Designing a nanobody against a Streptomycetaceae NUDIX hydrolase

The site on this NUDIX hydrolase from Streptomycetaceae poses a mixed chemical problem. Arginines and acidic residues lie beside leucine, isoleucine, proline and glycine, so a binder must accommodate charged and nonpolar surfaces at close quarters. Every structure and binding outcome below comes from computational prediction, and none is measured.

Target sequence: MTENETGNEPLPSVGDEVVDGLTRAVVTDVRGGVVWLRHRTGGGTEWPAEDPKRLRIRRTRTEMIAAGDL

Starting nanobody (VHH): EVQLLESGGGLVQAGDSLRLSCAASGRTSSIDAMGWFRQAPGKEREFVAAISWSGGTTYYADSVKGRFTISRDNAKNTVYLQMNSLKPEDTAIYYCAAVVSVPSSSSSYPRVDEYWGQGTQVTVSS

Structure prediction before any mutation:
Amino acid sequence: MTENETGNEPLPSVGDEVVDGLTRAVVTDVRGGVVWLRHRTGGGTEWPAEDPKRLRIRRTRTEMIAAGDL
Amino acid sequence: EVQLLESGGGLVQAGDSLRLSCAASGRTSSIDAMGWFRQAPGKEREFVAAISWSGGTTYYADSVKGRFTISRDNAKNTVYLQMNSLKPEDTAIYYCAAVVSVPSSSSSYPRVDEYWGQGTQVTVSS
């Protein structure tokens, strides 16, 4: 039985606002190397990032909460 | 910092083509992506097209796919938007945008900032 891994991942965390190219999105789930995204506004439709290594963090979850944007 | 300068806007007829350019200057070695947004009178700004710097991946809004083509010249830090088969609905101020890596106080979460140009008017008459 293997313990869950912890540490500094290059992937964003749930609640972070990221960009893919110029498209802003919020991370909704990170599982098995797949990062799920939604737009901050709209219908809440989610999509998997095509290449998670392209994602860049614009604002962390903490900053999103402080701004009232989560 | 990064400054963006758009050019190539103007007045054209429906069906015409137009090519926009956006040149970046300043700390351009950290650009991750560049592209275009537009804003028509009385509407919210909308995404048009983008290109990533390292991989050259292109992104398009559904409303412009097949008509607009984004390209880049990395040596000149410039992106181009070739706009074909223009429609009156394409009338807007077109803004260049760039996403640029910045140092972060947290080593776990590298950050980017967004930079915007002043905009260039594109008007398509019917």

Residues are numbered sequentially along each chain, without an antibody numbering scheme. Mutations are always in the binder, and each design is compared with the parent sequence, meaning the best one so far.

Determine whether predicted binding rises after Glu114 to Phe.

Result: No, it falls. In the parent sequence, Glu114 of CDR3 forms salt bridges with target Arg24 and Arg58 and rests against Arg58. The variant has no reliable pose. An uncharged ring probably cannot replace a carboxylate beside these arginines.

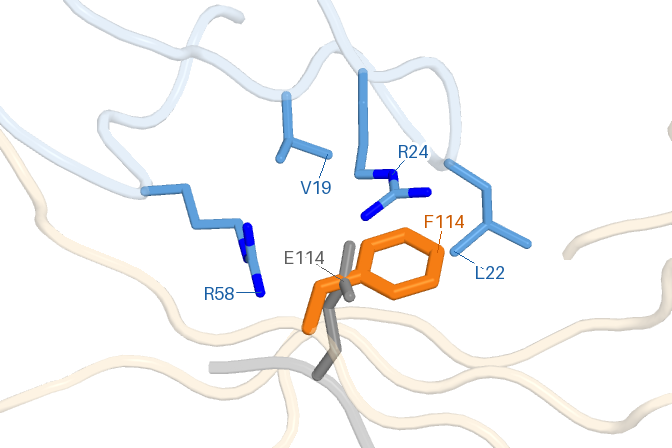
Glu114 to Phe near target Arg24 and Arg58, with the old side chain gray, the new one orange and target residues blue. Throughout, dashed lines are the polar contacts of just the one model drawn; some don't hold up in repeat predictions, and the text doesn't count them.

Should Val99 to Ile together with Glu114 to Val go into the affinity-maturation round?

Result: No; the pair seems to undermine predicted binding. Val99, also in CDR3, lies against target Leu22. Ile adds bulk there while Val114 removes the charge that pairs with the arginines, and the model cannot place the binder with confidence. Either mutation could be responsible.

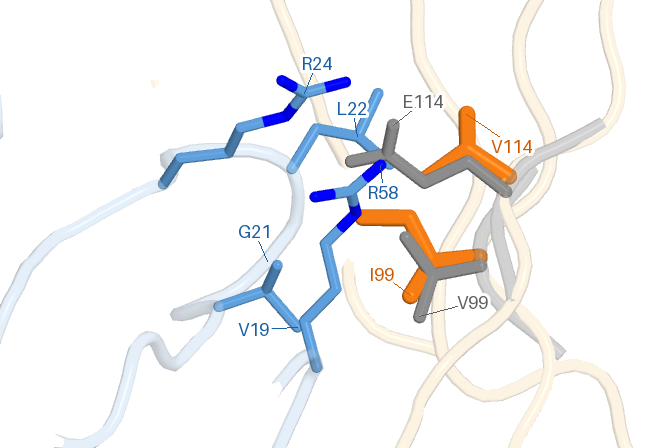
Val99 to Ile and Glu114 to Val, laid onto the parent pose, near target Leu22, Arg24 and Arg58.

Is the variant with Met34 to Asn and Tyr109 to Lys predicted to be the better binder here?

Result: No, it is predicted worse. Met34 of CDR1 only grazes target Leu22, while Tyr109 of CDR3 leans on target Ile57 and Thr60. No dependable pose emerges. Lys may suit the nonpolar Ile57 poorly, or Asn may disturb the nanobody's core, where position 34 usually points.

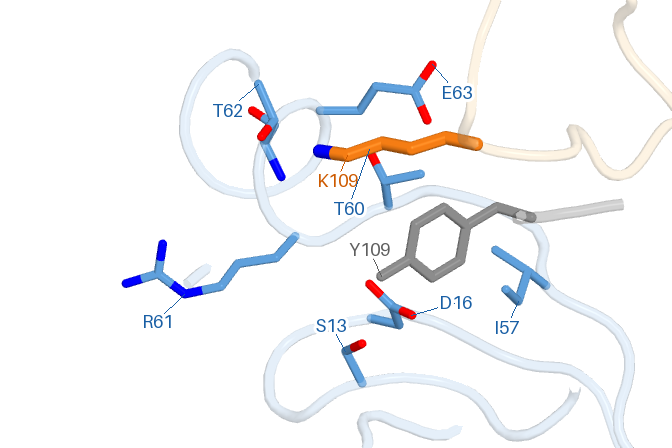
Tyr109 to Lys, laid onto the parent pose, near target Ile57 and Thr60.

Determine whether predicted binding rises after Asp32 to Tyr and Tyr109 to Gln.

Result: Yes, it rises, and this design becomes the parent sequence. Asp32 of CDR1 has a salt bridge with target Arg56. Tyr gives that up but packs against target Val19, Gly21, Arg54 and Arg56, and hydrogen-bonds to the backbone of Gly21 and Arg54. Gln109 keeps the contact with target Ile57 and loses Thr60. The broader reach of Tyr32 is a plausible cause, although the paired mutations cannot be credited separately.

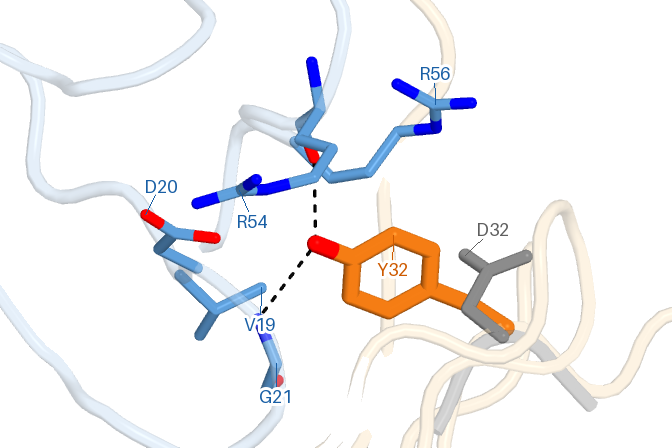
Asp32 to Tyr among target Val19, Gly21, Arg54 and Arg56.

Should Val99 to Leu go into the affinity-maturation round?

Result: No; it seems to undermine predicted binding severely. Val99 touches target Leu22, and with Leu in its place the binding pose becomes uncertain. Both side chains are hydrophobic, so the likely problem is size or shape. A tight space would also fit the earlier result with Ile99.

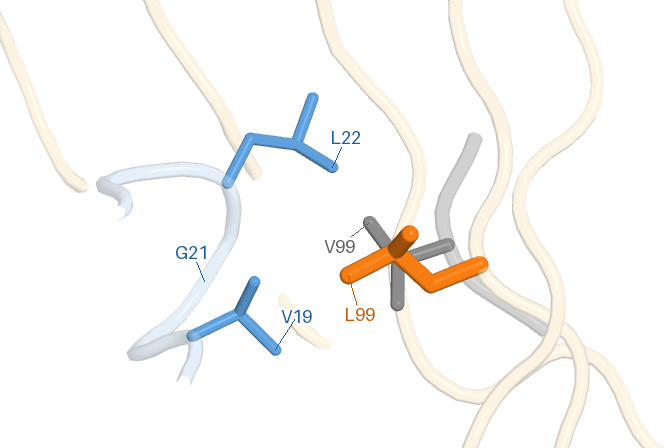
Val99 to Leu beside target Leu22.

Is the Tyr32 to Leu variant predicted to be the better binder here?

Result: No, it is predicted far worse, with no trustworthy pose. Leu has neither a flat ring to lay against target Gly21 and Arg56 nor a hydroxyl for the backbone of Gly21 and Arg54. Hydrophobicity alone appears insufficient.

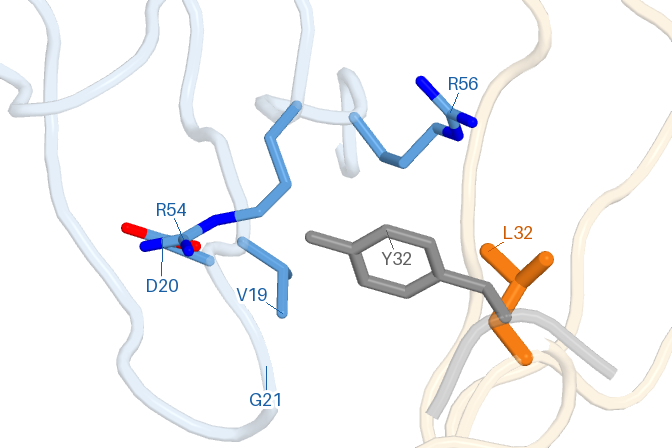
Tyr32 to Leu near target Gly21, Arg54 and Arg56.

Determine whether predicted binding rises after Tyr59 to Ile.

Result: No, it falls sharply. Tyr59 of CDR2 hydrogen-bonds to target Asp20 and Arg54 and sits against Asp20 and Gly21. The variant cannot be placed reliably, presumably because the shorter, nonpolar Ile offers nothing to those polar partners.

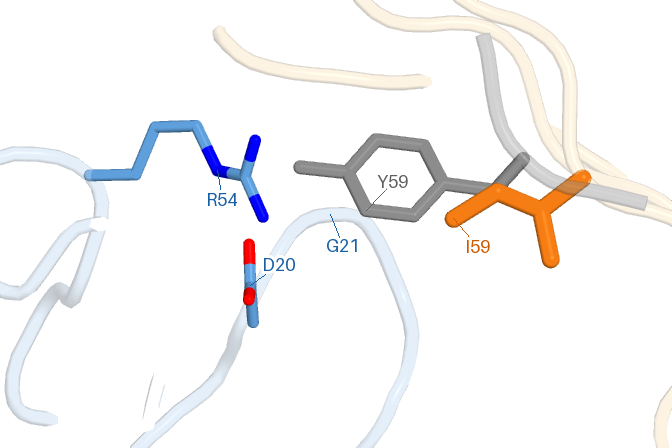
Tyr59 to Ile near target Asp20, Gly21 and Arg54.

Should Tyr32 to Phe go into the affinity-maturation round?

Result: No; it seems to weaken predicted binding. Phe still lies against target Arg56 but loses the backbone hydrogen bonds and the packing on target Val19, Gly21 and Arg54. Elsewhere, binder Val99 picks up target Val19, and binder Pro110 leaves target Glu9. Since Phe lacks only the hydroxyl, that group probably anchors the ring. The loss is smaller than with Leu, suggesting that the ring also contributes.

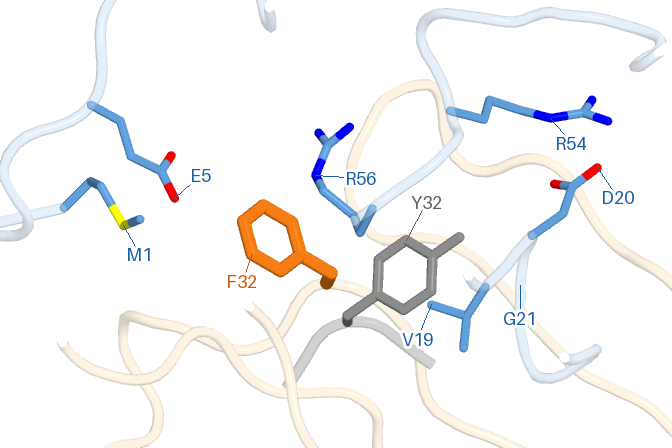
Tyr32 to Phe near target Val19, Gly21, Arg54 and Arg56.

Is the Tyr32 to Glu variant predicted to be the better binder here?

Result: No, it is predicted far worse. Glu could in principle pair with target Arg56, as the original Asp does, yet the model finds no convincing pose. A complementary charge apparently cannot make up for the packing and backbone hydrogen bonds of Tyr.

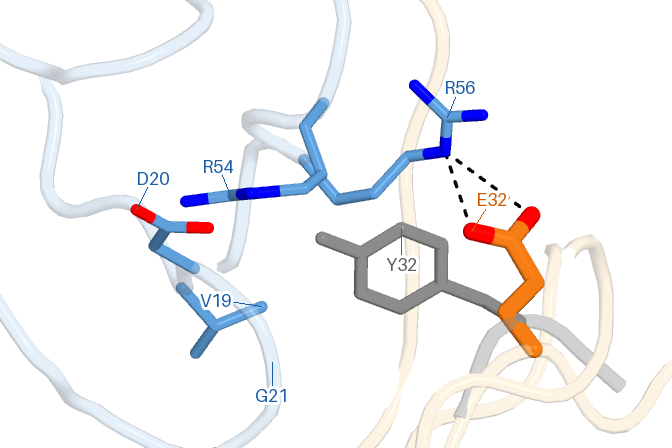
Tyr32 to Glu near target Gly21, Arg54 and Arg56.

Determine whether predicted binding rises after Gln109 to Val.

Result: Yes, it rises, and Val109 joins the parent sequence. Gln touches only target Ile57, whereas Val also nestles against target Pro10, Leu11 and Pro12. Neighboring binder Pro110 gains packing on target Arg56 and a backbone-to-backbone hydrogen bond with Ile57. It loses target Glu9, and binder Tyr32 loses target Val19. A compact hydrophobic side chain seems to suit this nonpolar patch and may seat CDR3 against the target strand.

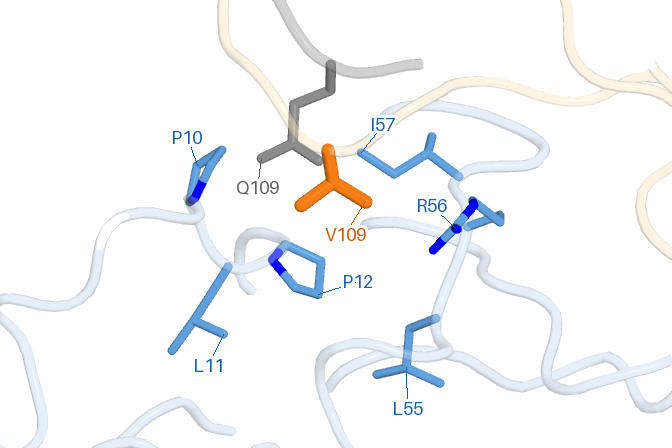
Gln109 to Val among target Pro10, Leu11, Pro12 and Ile57.

Should Ala50 to Ser go into the affinity-maturation round?

Result: Optional; predicted binding seems unaffected, and the parent sequence keeps Ala. Either residue at this CDR2 position touches target Leu22. The added hydroxyl is evidently small enough to fit but finds no hydrogen-bond partner on the target.

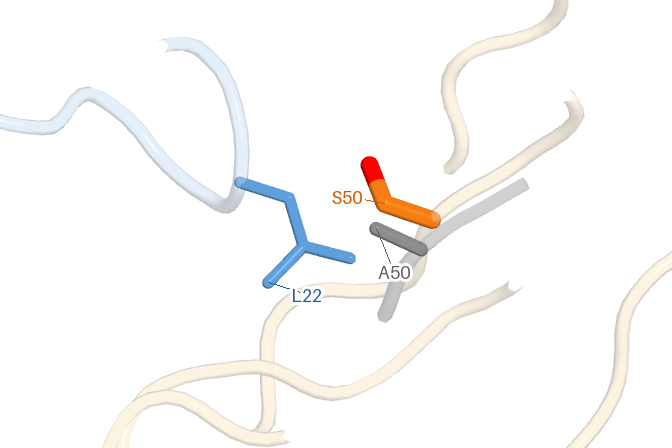
Ala50 to Ser beside target Leu22.

Is the variant with Ala33 to Ile and Ser108 to Asn predicted to be the better binder here?

Result: No, it is predicted worse. In CDR1, Ile33 keeps Ala's contact with target Gly21 and adds Leu22. In CDR3, Asn108 presses on target Pro10, which Ser only brushes. However, binder Tyr32 loses its packing on Gly21 and its hydrogen bond to the target Arg54 backbone. The added bulk may displace Tyr32, though neither mutation is tested alone.

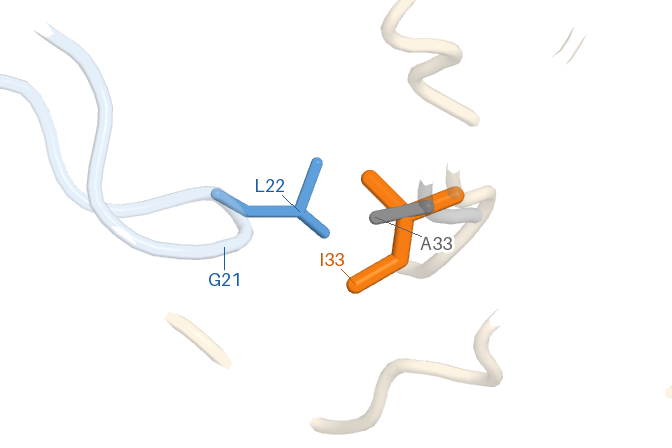
Ala33 to Ile beside target Gly21 and Leu22.

Determine whether predicted binding rises after Glu114 to Arg.

Result: No, it falls steeply, and no credible pose remains. The mutation replaces the acidic partner of target Arg24 and Arg58 with another positive charge. Repulsion probably compounds the loss of the salt bridges, consistent with the Phe and Val designs, which also lack the acid.

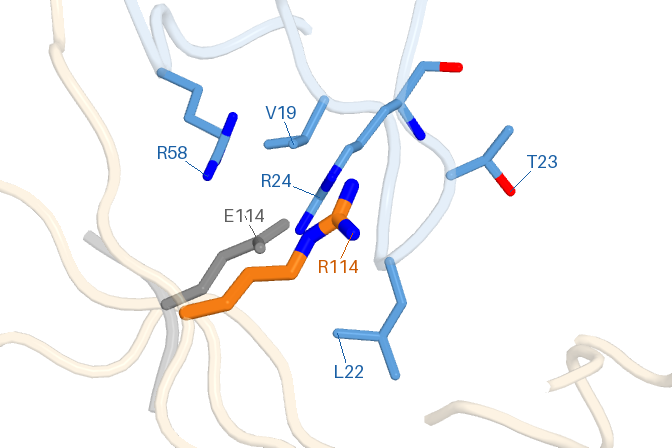
Glu114 to Arg, laid onto the parent pose, near target Arg24 and Arg58.

Should Ser52 to Tyr go into the affinity-maturation round?

Result: Yes; it seems to boost predicted binding greatly, and it enters the parent sequence. Ser52 of CDR2 has no consistent contact with the target. Tyr hydrogen-bonds to target Asp20 and Arg54 and packs against both, as well as Gly21. Binder Tyr59 meanwhile gains hydrogen bonds to the backbone of target Asp20, Leu22 and Thr23. The larger side chain appears to fill unused space, letting both tyrosines grip the same target loop.

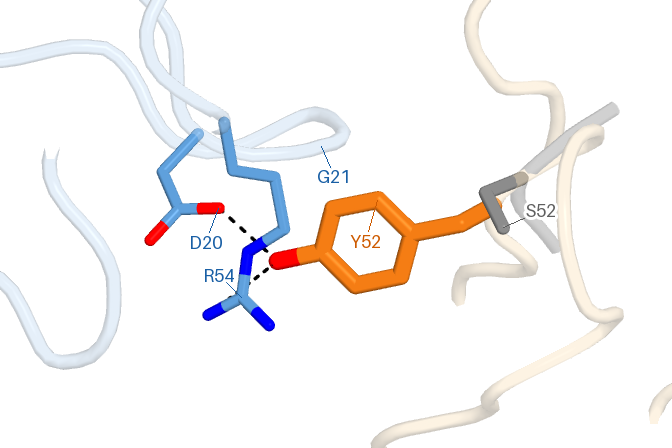
Ser52 to Tyr near target Asp20, Gly21 and Arg54.

Is the variant with Tyr52 to Leu and Val109 to Arg predicted to be the better binder here?

Result: No, it is predicted worse. Leu52 retains only packing on target Arg54. Arg109 keeps target Ile57 and forms a salt bridge with Asp16, but abandons Pro10, Leu11 and Pro12. Binder Tyr59 trades its hydrogen bonds to the backbone of target Asp20 and Leu22 for other contacts with Asp20 and Gly21, and binder Phe47 leaves Leu22. The new salt bridge seemingly cannot offset these combined losses.

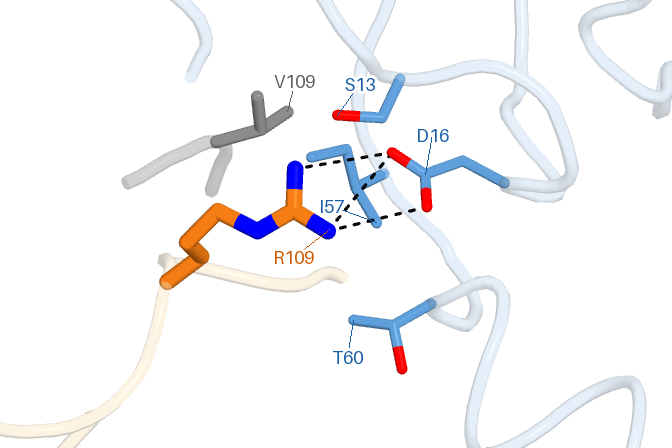
Val109 to Arg, with the parent laid onto the new pose, near target Asp16 and Ile57.

Determine whether predicted binding rises after Tyr32 to Arg.

Result: No, it drops a long way. Arg32 still touches target Arg56, but brings a like charge close to it and loses Tyr's backbone hydrogen bonds. Binder Tyr52 and Tyr59 rearrange their contacts, with Tyr52 losing its hydrogen bond to target Arg54, and binder Phe47 leaves target Leu22. Repulsion may contribute, but the poor showing of Leu and Glu suggests that losing Tyr is itself costly.

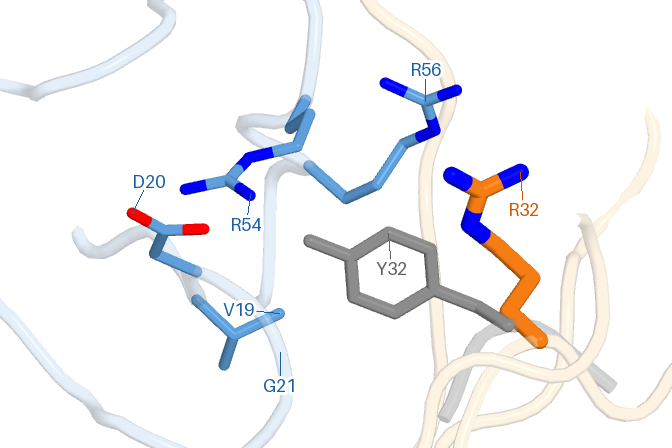
Tyr32 to Arg near target Gly21, Arg54 and Arg56.

Should Pro110 to Ser go into the affinity-maturation round?

Result: Optional; predicted binding seems about the same, and the parent sequence keeps Pro. Ser loses the packing on target Arg56 but preserves the backbone hydrogen bond with target Ile57. This CDR3 position probably contributes mainly through its main chain.

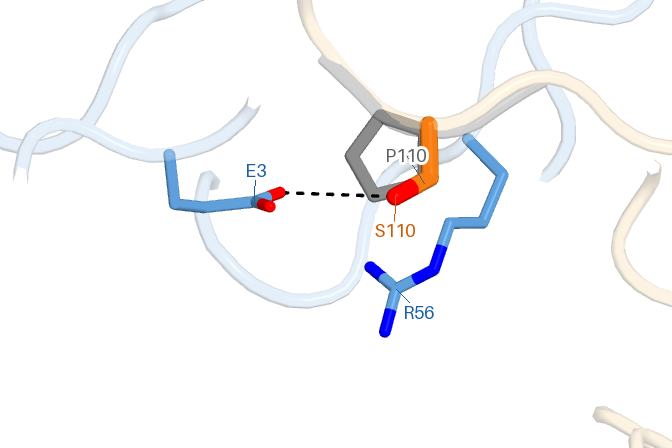
Pro110 to Ser near target Arg56.

The best design overall carries Asp32 to Tyr, Ser52 to Tyr and, by way of Gln, Tyr109 to Val. It is predicted to bind far better than the starting nanobody, with a confidently modelled interface.

Final sequence: EVQLLESGGGLVQAGDSLRLSCAASGRTSSIYAMGWFRQAPGKEREFVAAIYWSGGTTYYADSVKGRFTISRDNAKNTVYLQMNSLKPEDTAIYYCAAVVSVPSSSSSVPRVDEYWGQGTQVTVSS

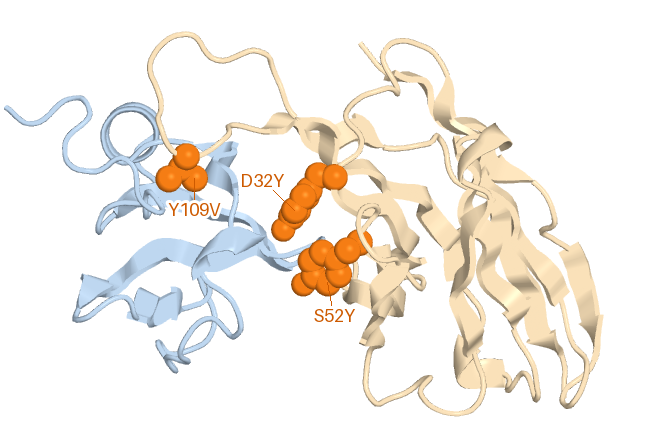
The whole final complex, with the target pale blue, the binder pale orange and the side chains that differ from the start as orange spheres.

Against this target, the predictions favor tyrosines at binder positions 32, 52 and 59, which combine packing with hydrogen bonding around the target's Asp20 to Thr23 stretch and Arg54. They also favor an acid at binder position 114, facing target Arg24 and Arg58, and a compact hydrophobic residue at 109, facing target Pro10, Leu11, Pro12 and Ile57.

Around target Leu22, the favored binder keeps Val99 and a small residue at 50, alongside framework Phe37 and Phe47. In CDR3, the backbones of 110 and 112 pair with target Ile57, and Arg111 forms a salt bridge with target Glu63. Ser is tolerated at 50 and 110.

The predictions argue against replacing the interface tyrosines with aliphatic or charged residues, removing the hydroxyl at 32, enlarging 99, or putting positive charge at 32 or 114. Extra bulk at 33 and 108 and a basic residue at 109 are also suspect, though these appear only in paired mutations.